Side-chain substitutions in an antibody Fv directed at a PapB/FocB family regulator

A protein surface that sets carboxylates beside hydrophobic side chains and exposed backbone poses a chemical problem: a binder must cover the nonpolar patches while replacing the hydrogen bonds that the polar groups made with water. The site studied here, on a PapB/FocB family fimbrial expression transcriptional regulator from Escherichia coli, was such a surface. All structures were models, and all binding effects were predicted from them rather than measured.

Target sequence: MASFEKIDEFDKELFCGEVDEMHFYLLVAVSSIHSKKIILAMKDYLVCGYSRKTVCEMHNVNNGYLSISLARLRRIHYYIKRMIPFYNIDENWGGNGLH

Starting Fv: VH: DVQLQESGPSLVKPSQTLSLTCSVTGDRYTDMALSWIRKFPGNRLEYMGYVDDEDYARYNPSLKSRISITRDTSKNQYYLDLNSVTTEDTATYYCANAYLSYWGQGTLVTVSA VL: DIVLTQSPATLSVTPGNSVSLSCRASQSVLSSLHWYQQKSHESPRLLIKYANQLESGIPSRFSGSGSGTDFTLSINSVETEDFGMYFCQQSSSRPYTFGGGTKLEIK

The predicted pose of the binder on its target:
Amino acid sequence: MASFEKIDEFDKELFCGEVDEMHFYLLVAVSSIHSKKIILAMKDYLVCGYSRKTVCEMHNVNNGYLSISLARLRRIHYYIKRMIPFYNIDENWGGNGLH
Amino acid sequence: DVQLQESGPSLVKPSQTLSLTCSVTGDRYTDMALSWIRKFPGNRLEYMGYVDDEDYARYNPSLKSRISITRDTSKNQYYLDLNSVTTEDTATYYCANAYLSYWGQGTLVTVSA
Amino acid sequence: DIVLTQSPATLSVTPGNSVSLSCRASQSVLSSLHWYQQKSHESPRLLIKYANQLESGIPSRFSGSGSGTDFTLSINSVETEDFGMYFCQQSSSRPYTFGGGTKLEIK
């Protein structure tokens, strides 16, 4: 069994078969990744849980290209998580400071 | 398509280790992350954990000290080991893909003295 | 853990009529709520994914709606093959959790 701390698991990059489909498409939407081929390969990997080898074969995608593309999504994910505090608005303040 | 089949003993004594195998067959695309789920008497379902394509496993915290999920890629087989079982571990055990769209038939394991 | 509460526990219906099954989450799961059917001596079968997306091969009389904490599975014109257990499952948070089920039975 892997001995990861739970905090590391919550902070982890997007893992095989663990990514919610809606979350995946939102990450794609904020990325500059437009190739349908690589997007479907990443979906089958991150959302559906097929192996890296399988999705590369299934979608005719180079493994290096897949790795670079996954790294781009993981980097976006990392920075979005760190931006969250800047978007937290007290809802009780809703119309108060509207300015 | 992909087919999943659980196998192993149907009766296990308390304090022993429950060991099950999931065999994955199909023409193509059998290398995947795989999950284990169990259904207790009374129809309560529990997600137990999974193992990914790099042999990294994640477990339900309720089981983490007792559970091991592994795989053998050369045999397209996945293994569940649950240590120190009690009668409360009596359930039907299923393997399924990570998306939970393909399930095995399930195998009933009874834990009884 | 996110608790999913399904109601009613048992629903009796005459074939041909329509029904709705409820699943309520203890906290928002956004749209990451899935519906399964399980008949006697069978494994669970995915019907609806992500609240409202019909799985391939599932009859169009099944539909899903809702987001956040309140979700509904609807079966239009129930057929005799539809009787059995129905479970909701969330994938918004680990560990994944399932509802306690609704039994759909002939009236």

Heavy- and light-chain residues carry the prefixes H: and L:, while target residues have none; numbering is sequential along each chain. The site comprised a loop around F15, C16 and E18, the adjoining D20, E21 and M22, and a second loop, G49 to S51, with its flanking helices. Each mutant was built on and compared with the baseline, the best design up to that point.

1. H:M32F, H:Y56E and L:R94I were combined. H:M32 in CDR-H1 had rested on Y50 and L:R94 in CDR-L3 on E18, while H:Y56 had no stable partner. In our computational screen, the mutant was predicted to weaken binding greatly. It could not be placed reliably, although removing a positive charge and adding a negative one plausibly suited this acidic site poorly.

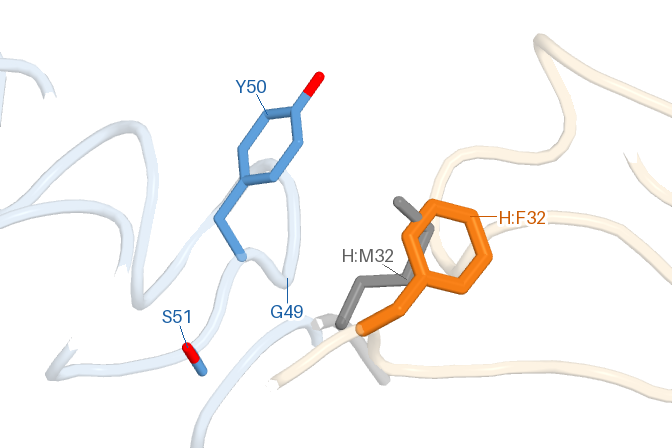
H:M32F overlaid on the baseline pose near G49, Y50 and S51, with the old side chain gray, the new one orange and target residues blue. Only one of the repeated predictions is pictured each time, with dashes for its possible hydrogen bonds; the text goes by what most predictions agree on, which may be fewer bonds.

2. H:D52K altered a CDR-H2 residue that grazed C16, and L:R94L replaced the arginine lying against E18. Scoring suggested far poorer binding, and the binding mode was uncertain. Both hydrophobic replacements of L:R94 had now accompanied large losses, hinting that its charge mattered, though neither was tested alone.

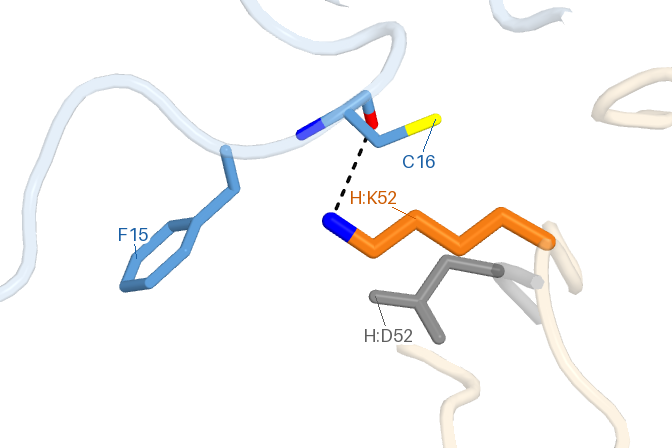
H:D52K beside F15 and C16.

3. H:A33G, in CDR-H1, changed a residue whose backbone hydrogen-bonded to that of G49; H:D52E and H:Y56T changed residues with little or no contact. The predicted effect was strongly unfavorable. No dependable complex emerged. Glycine can form the same backbone bond, but its flexibility may have loosened the loop.

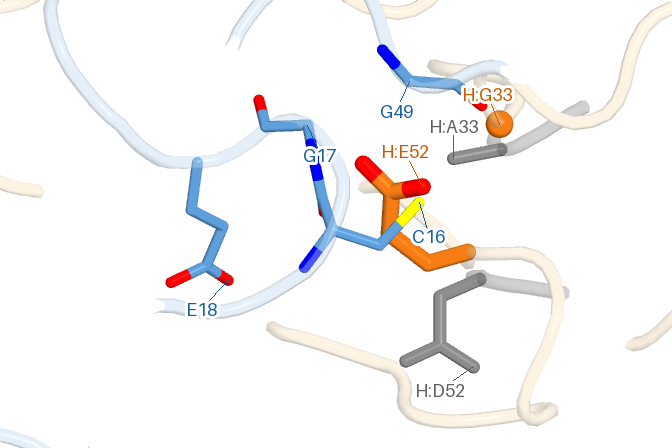
H:D52E and H:A33G overlaid on the baseline pose near C16, G17, E18 and G49.

4. H:Y50M and H:D53N both lay in CDR-H2. The tyrosine had hydrogen-bonded to E18 and the C16 backbone, and the aspartate to the R52 backbone. The pair was predicted to leave binding essentially unchanged. Those bonds disappeared, but methionine still lay against E18 and asparagine against S51, and a new bond from H:E54 to Y45 may have compensated.

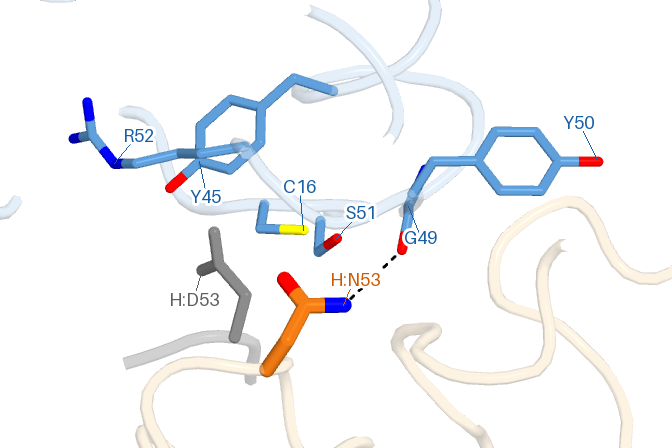
H:D53N among C16, Y45, S51 and R52.

5. H:D52E was joined by L:S32V and L:Y96V. H:D52 had brushed C16, L:S32 in CDR-L1 had hydrogen-bonded to D20, and L:Y96 had skirted G17 and E18. Scoring suggested about the same binding. The pose shifted: both valines lacked steady contacts, and H:D53 lost its hold on S51 and R52. New hydrogen bonds from H:E52 to Y45 and H:D31 to T54 perhaps offset these losses.

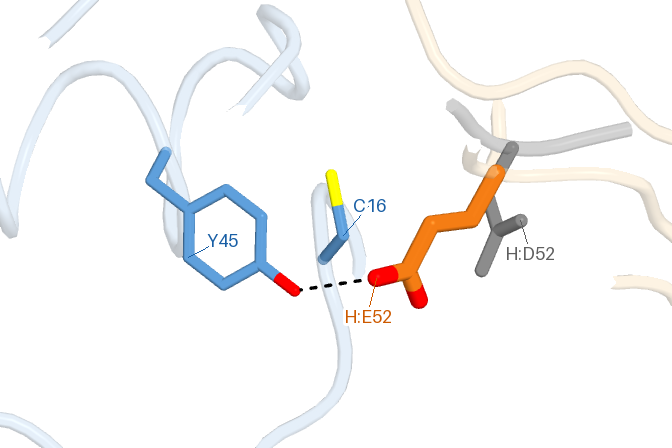
H:D52E beside C16 and Y45.

6. H:A33L, H:A98P and L:Y50W affected, respectively, the backbone partner of G49, a CDR-H3 alanine against G17, and a CDR-L2 tyrosine bonded to the E21 backbone. The modelled effect was unfavorable. With the pose unresolved, crowding by the larger residues and loop distortion by proline both remained possible explanations.

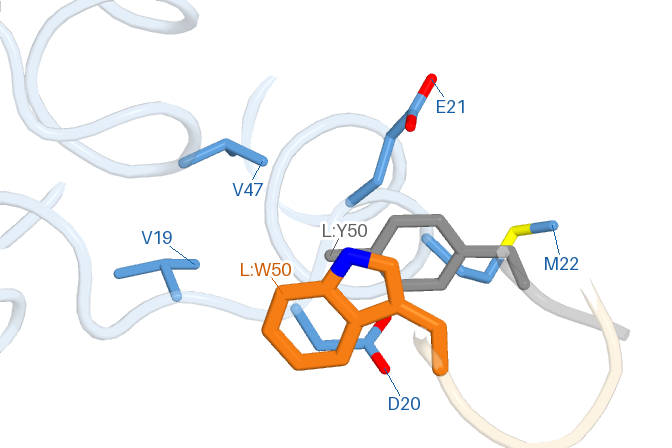
L:Y50W near D20, E21, M22 and V47.

7. H:D52S and H:E54D shortened CDR-H2 residues that only grazed C16 and R52, respectively. The screen predicted stronger binding, and this mutant became the baseline. Serine settled against C16, while H:D54 lightly touched Y45. A small neutral residue was probably easier to bury beside the cysteine than a carboxylate, though the substitutions were not separated.

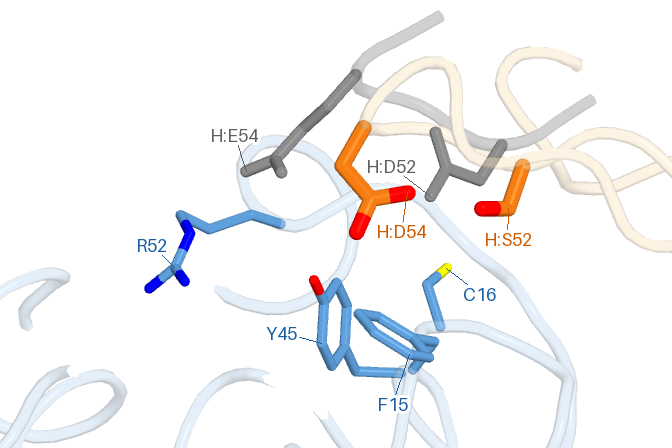
H:E54D and H:D52S near F15, C16, Y45 and R52.

8. H:S52D and H:D54E restored the original residues near C16 and Y45, while L:L30I altered a CDR-L1 leucine resting on M22. Scoring suggested poorer binding. H:D52 still met C16, but isoleucine scarcely reached M22. The result agreed with the preceding comparison, and looser methionine packing may have contributed.

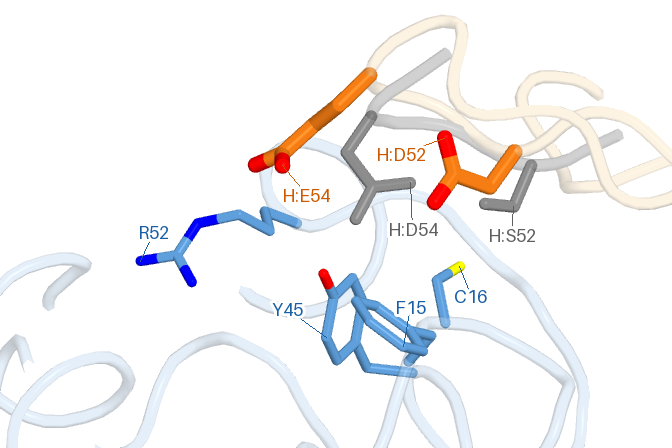
H:D54E and H:S52D near F15, C16, Y45 and R52.

9. H:R58S removed the CDR-H2 arginine salt-bridged to E18, and L:S32D replaced the hydroxyl bonded to D20. The computed effect was strongly unfavorable. No credible pose was obtained, but electrostatics offered a likely reason: E18 lost a counterion while D20 was offered a like charge.

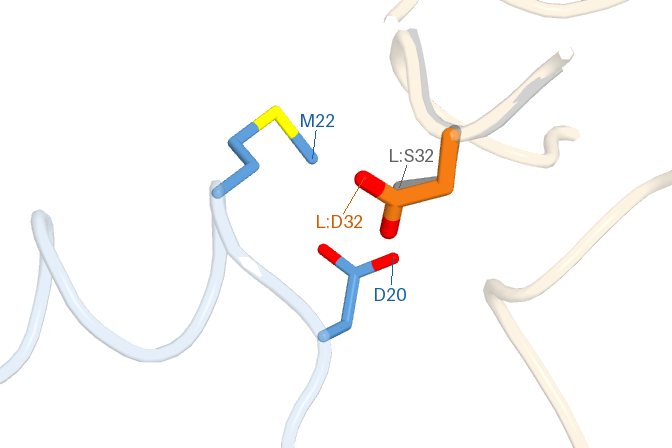
L:S32D overlaid on the baseline pose near D20 and M22.

10. H:A33R enlarged the alanine against G49, while L:L30F and L:S31Y put aromatic rings where leucine had packed on M22 and serine had skimmed it. The mutant was predicted to bind much more weakly. Its placement was uncertain; the added bulk may have prevented close approach by either chain.

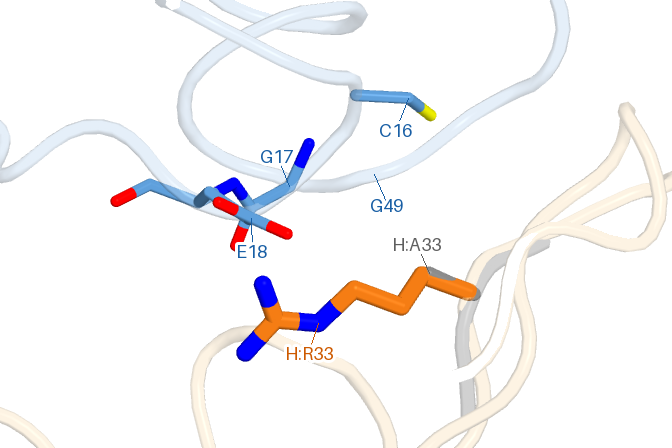
H:A33R near C16, G17, E18 and G49.

11. H:Y29L replaced the CDR-H1 ring spanning Y50, T54 and M58, and H:D53L replaced the aspartate touching S51 and bonded to the R52 backbone. Scoring suggested poorer binding. The leucines retained only Y50 and S51, respectively, although H:D54 gained a bond to Y45. Since mutant 4 had tolerated losing the R52 bond, reduced aromatic coverage or the nonpolar character of H:L53 seemed likelier causes.

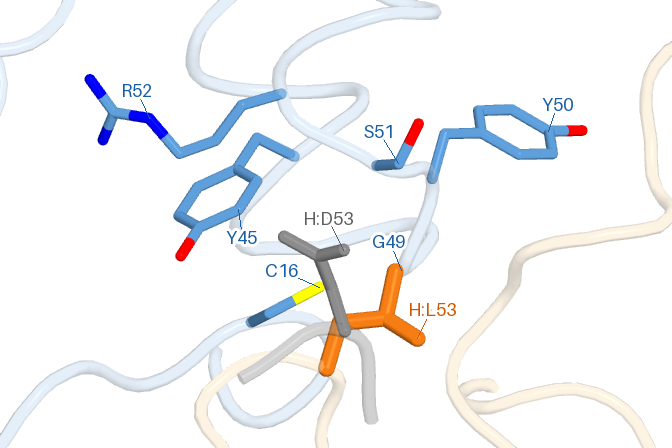
H:D53L among C16, Y45, S51 and R52.

12. H:Y50H changed the tyrosine lying against E18, and H:Y99R changed the CDR-H3 tyrosine that hydrogen-bonded to E21 and touched V47. The predicted effect was favorable, and both were carried forward. Histidine hydrogen-bonded to E18, while arginine formed a salt bridge with E21 and lay along V47 and C48. Each apparently supplied an acidic residue with a suitable partner without sacrificing packing.

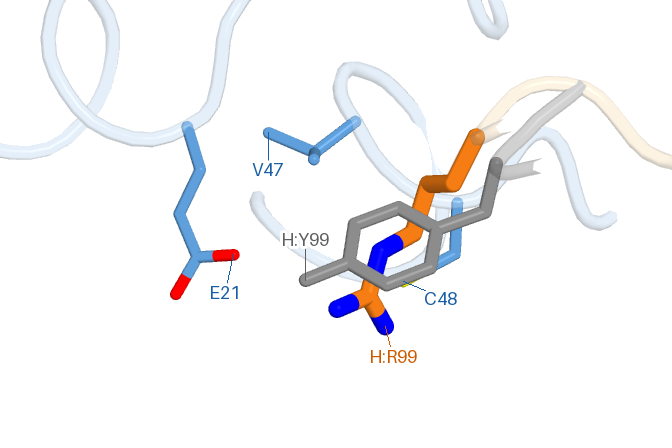
H:Y99R beside E21, V47 and C48.

13. H:R28D, L:L30Y and L:S32E replaced, in turn, an arginine without lasting contacts, the leucine on M22 and the serine bonded to D20. The screen predicted much weaker binding, with no trustworthy pose. Valine at L:32 had been tolerated in mutant 5, whereas both acids accompanied large losses, consistent with repulsion by D20. Bulk at L:30 could also have contributed.

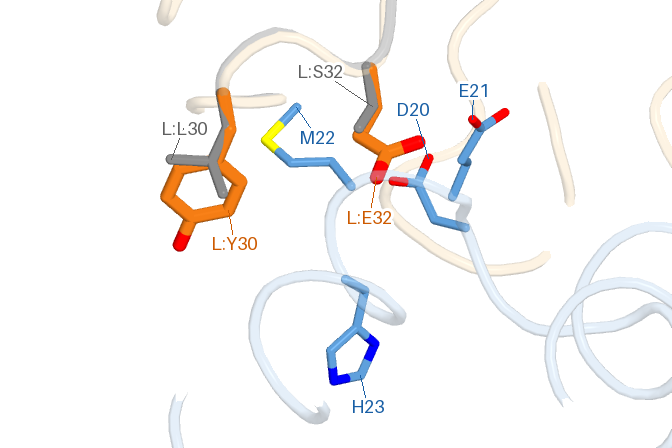
L:S32E and L:L30Y overlaid on the baseline pose near D20, E21, M22 and H23.

14. H:D54S removed an aspartate that by now formed a salt bridge with R52, and L:S91G removed a CDR-L3 hydroxyl bonded to D20. Scoring suggested essentially unchanged binding, and the baseline was kept. H:S54 had no persistent contact and glycine hardly touched D20, so neither original interaction appeared essential.

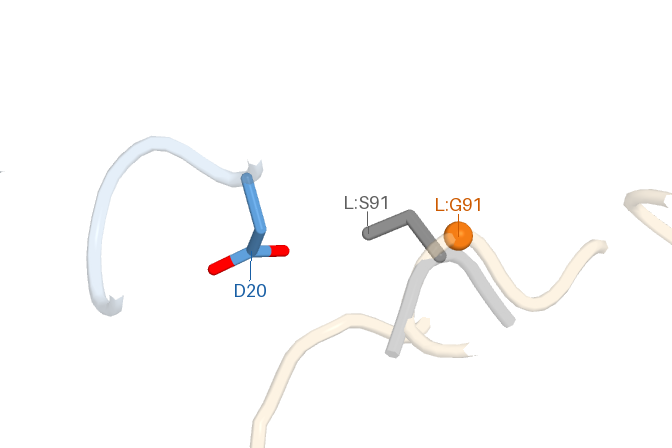
L:S91G beside D20.

15. H:Y102K, L:Y50H and L:Y96P replaced tyrosines. H:Y102 had no steady contact, L:Y50 lay over D20 and E21 and bonded to the E21 backbone, and L:Y96 grazed G17 and E18. The modelled effect was favorable, giving a new baseline. Histidine hydrogen-bonded to E21, while lysine and proline made no lasting contact and H:R99 lost its salt bridge. The histidine bond or added positive charge may have helped, but the contacts did not settle the cause.

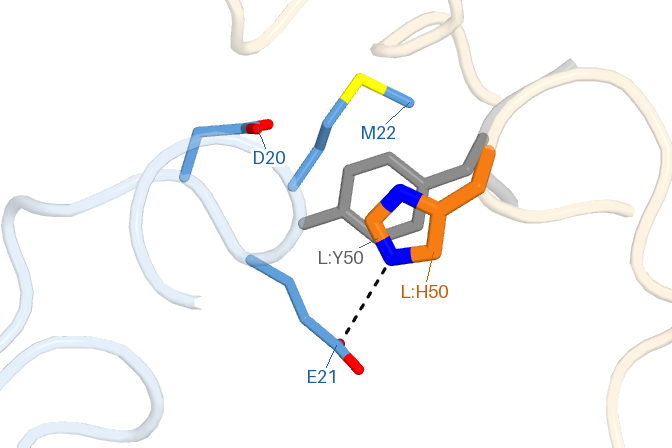
L:Y50H near D20, E21 and M22.

16. H:D31M, H:D53I and L:H50S were combined. H:D31 had bonded to S51 through side chain and backbone, H:D53 had touched C16, Y45 and S51 and bonded to R52, and L:H50 had bonded to E21. The mutant was predicted to weaken binding. Methionine kept only the backbone bond, isoleucine lost Y45 and R52, and serine scarcely met E21. L:K49 gained a salt bridge with E21 but approached the like-charged K43. The lost polar contacts probably outweighed the gains.

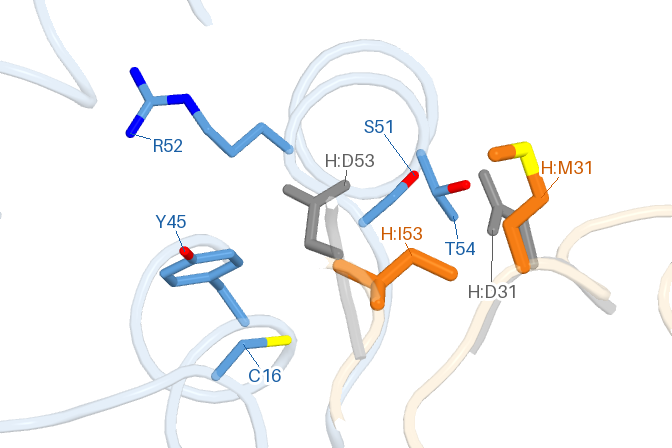
H:D53I and H:D31M near C16, Y45, S51, R52 and T54.

17. H:A98V and H:R99W enlarged CDR-H3 residues resting on G17 and on V47 and C48, respectively. Scoring suggested poorer binding. Valine stayed on G17, while tryptophan spread across E18, V19, D20 and V47 and bonded to the V47 backbone. L:H50 gained a bond to D20, but L:S32 lost its own, and packing on M22 and S51 diminished. The bulk seemingly displaced neighboring loops.

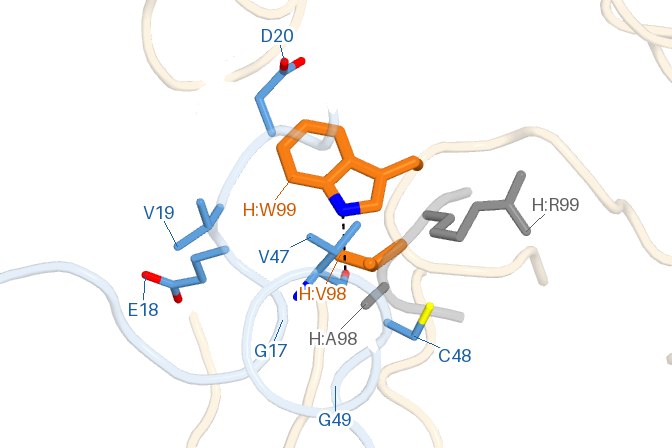
H:R99W and H:A98V near G17, E18, D20, V47 and C48.

Mutant 15 was the best design overall, with a confidently modelled interface and far better predicted binding than the starting Fv. It carried H:Y50H, H:D52S, H:E54D, H:Y99R, H:Y102K, L:Y50H and L:Y96P.

Final Fv: VH: DVQLQESGPSLVKPSQTLSLTCSVTGDRYTDMALSWIRKFPGNRLEYMGHVSDDDYARYNPSLKSRISITRDTSKNQYYLDLNSVTTEDTATYYCANARLSKWGQGTLVTVSA VL: DIVLTQSPATLSVTPGNSVSLSCRASQSVLSSLHWYQQKSHESPRLLIKHANQLESGIPSRFSGSGSGTDFTLSINSVETEDFGMYFCQQSSSRPPTFGGGTKLEIK

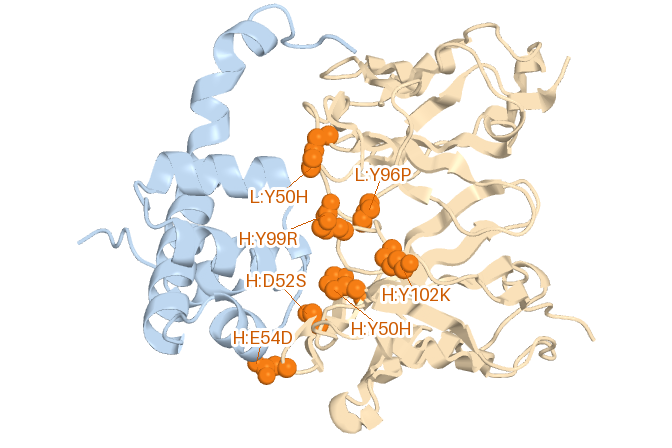
The final complex, with the target pale blue, the binder pale orange and side chains differing from the start as orange spheres.

Because substitutions were always combined, preferences at single positions remained inferences. Around the acidic E18, D20 and E21, the predictions favored cationic or hydrogen-bonding partners: H:R58, L:R94 and H:H50 at E18, serine at L:32 for D20, and L:H50 at E21. At the second loop, they favored retaining the backbone bonds of H:D31 and H:A33 to S51 and G49, with a polar residue at H:53. Packing came from aromatic H:Y29 over Y50, T54 and M58, H:M32 on Y50, small H:S52 on C16, L:L30 on M22, and the long side chain of H:R99 along V47 and C48.

The predictions disfavored designs with acids at L:32, loss of the arginines near E18, any tested replacement of H:A33, aromatic rings at L:30, branched hydrophobic residues at H:53, or added bulk at H:98 together with tryptophan at H:99. Overall, they favored complementing the target's charge while keeping side chains compact where the backbones met.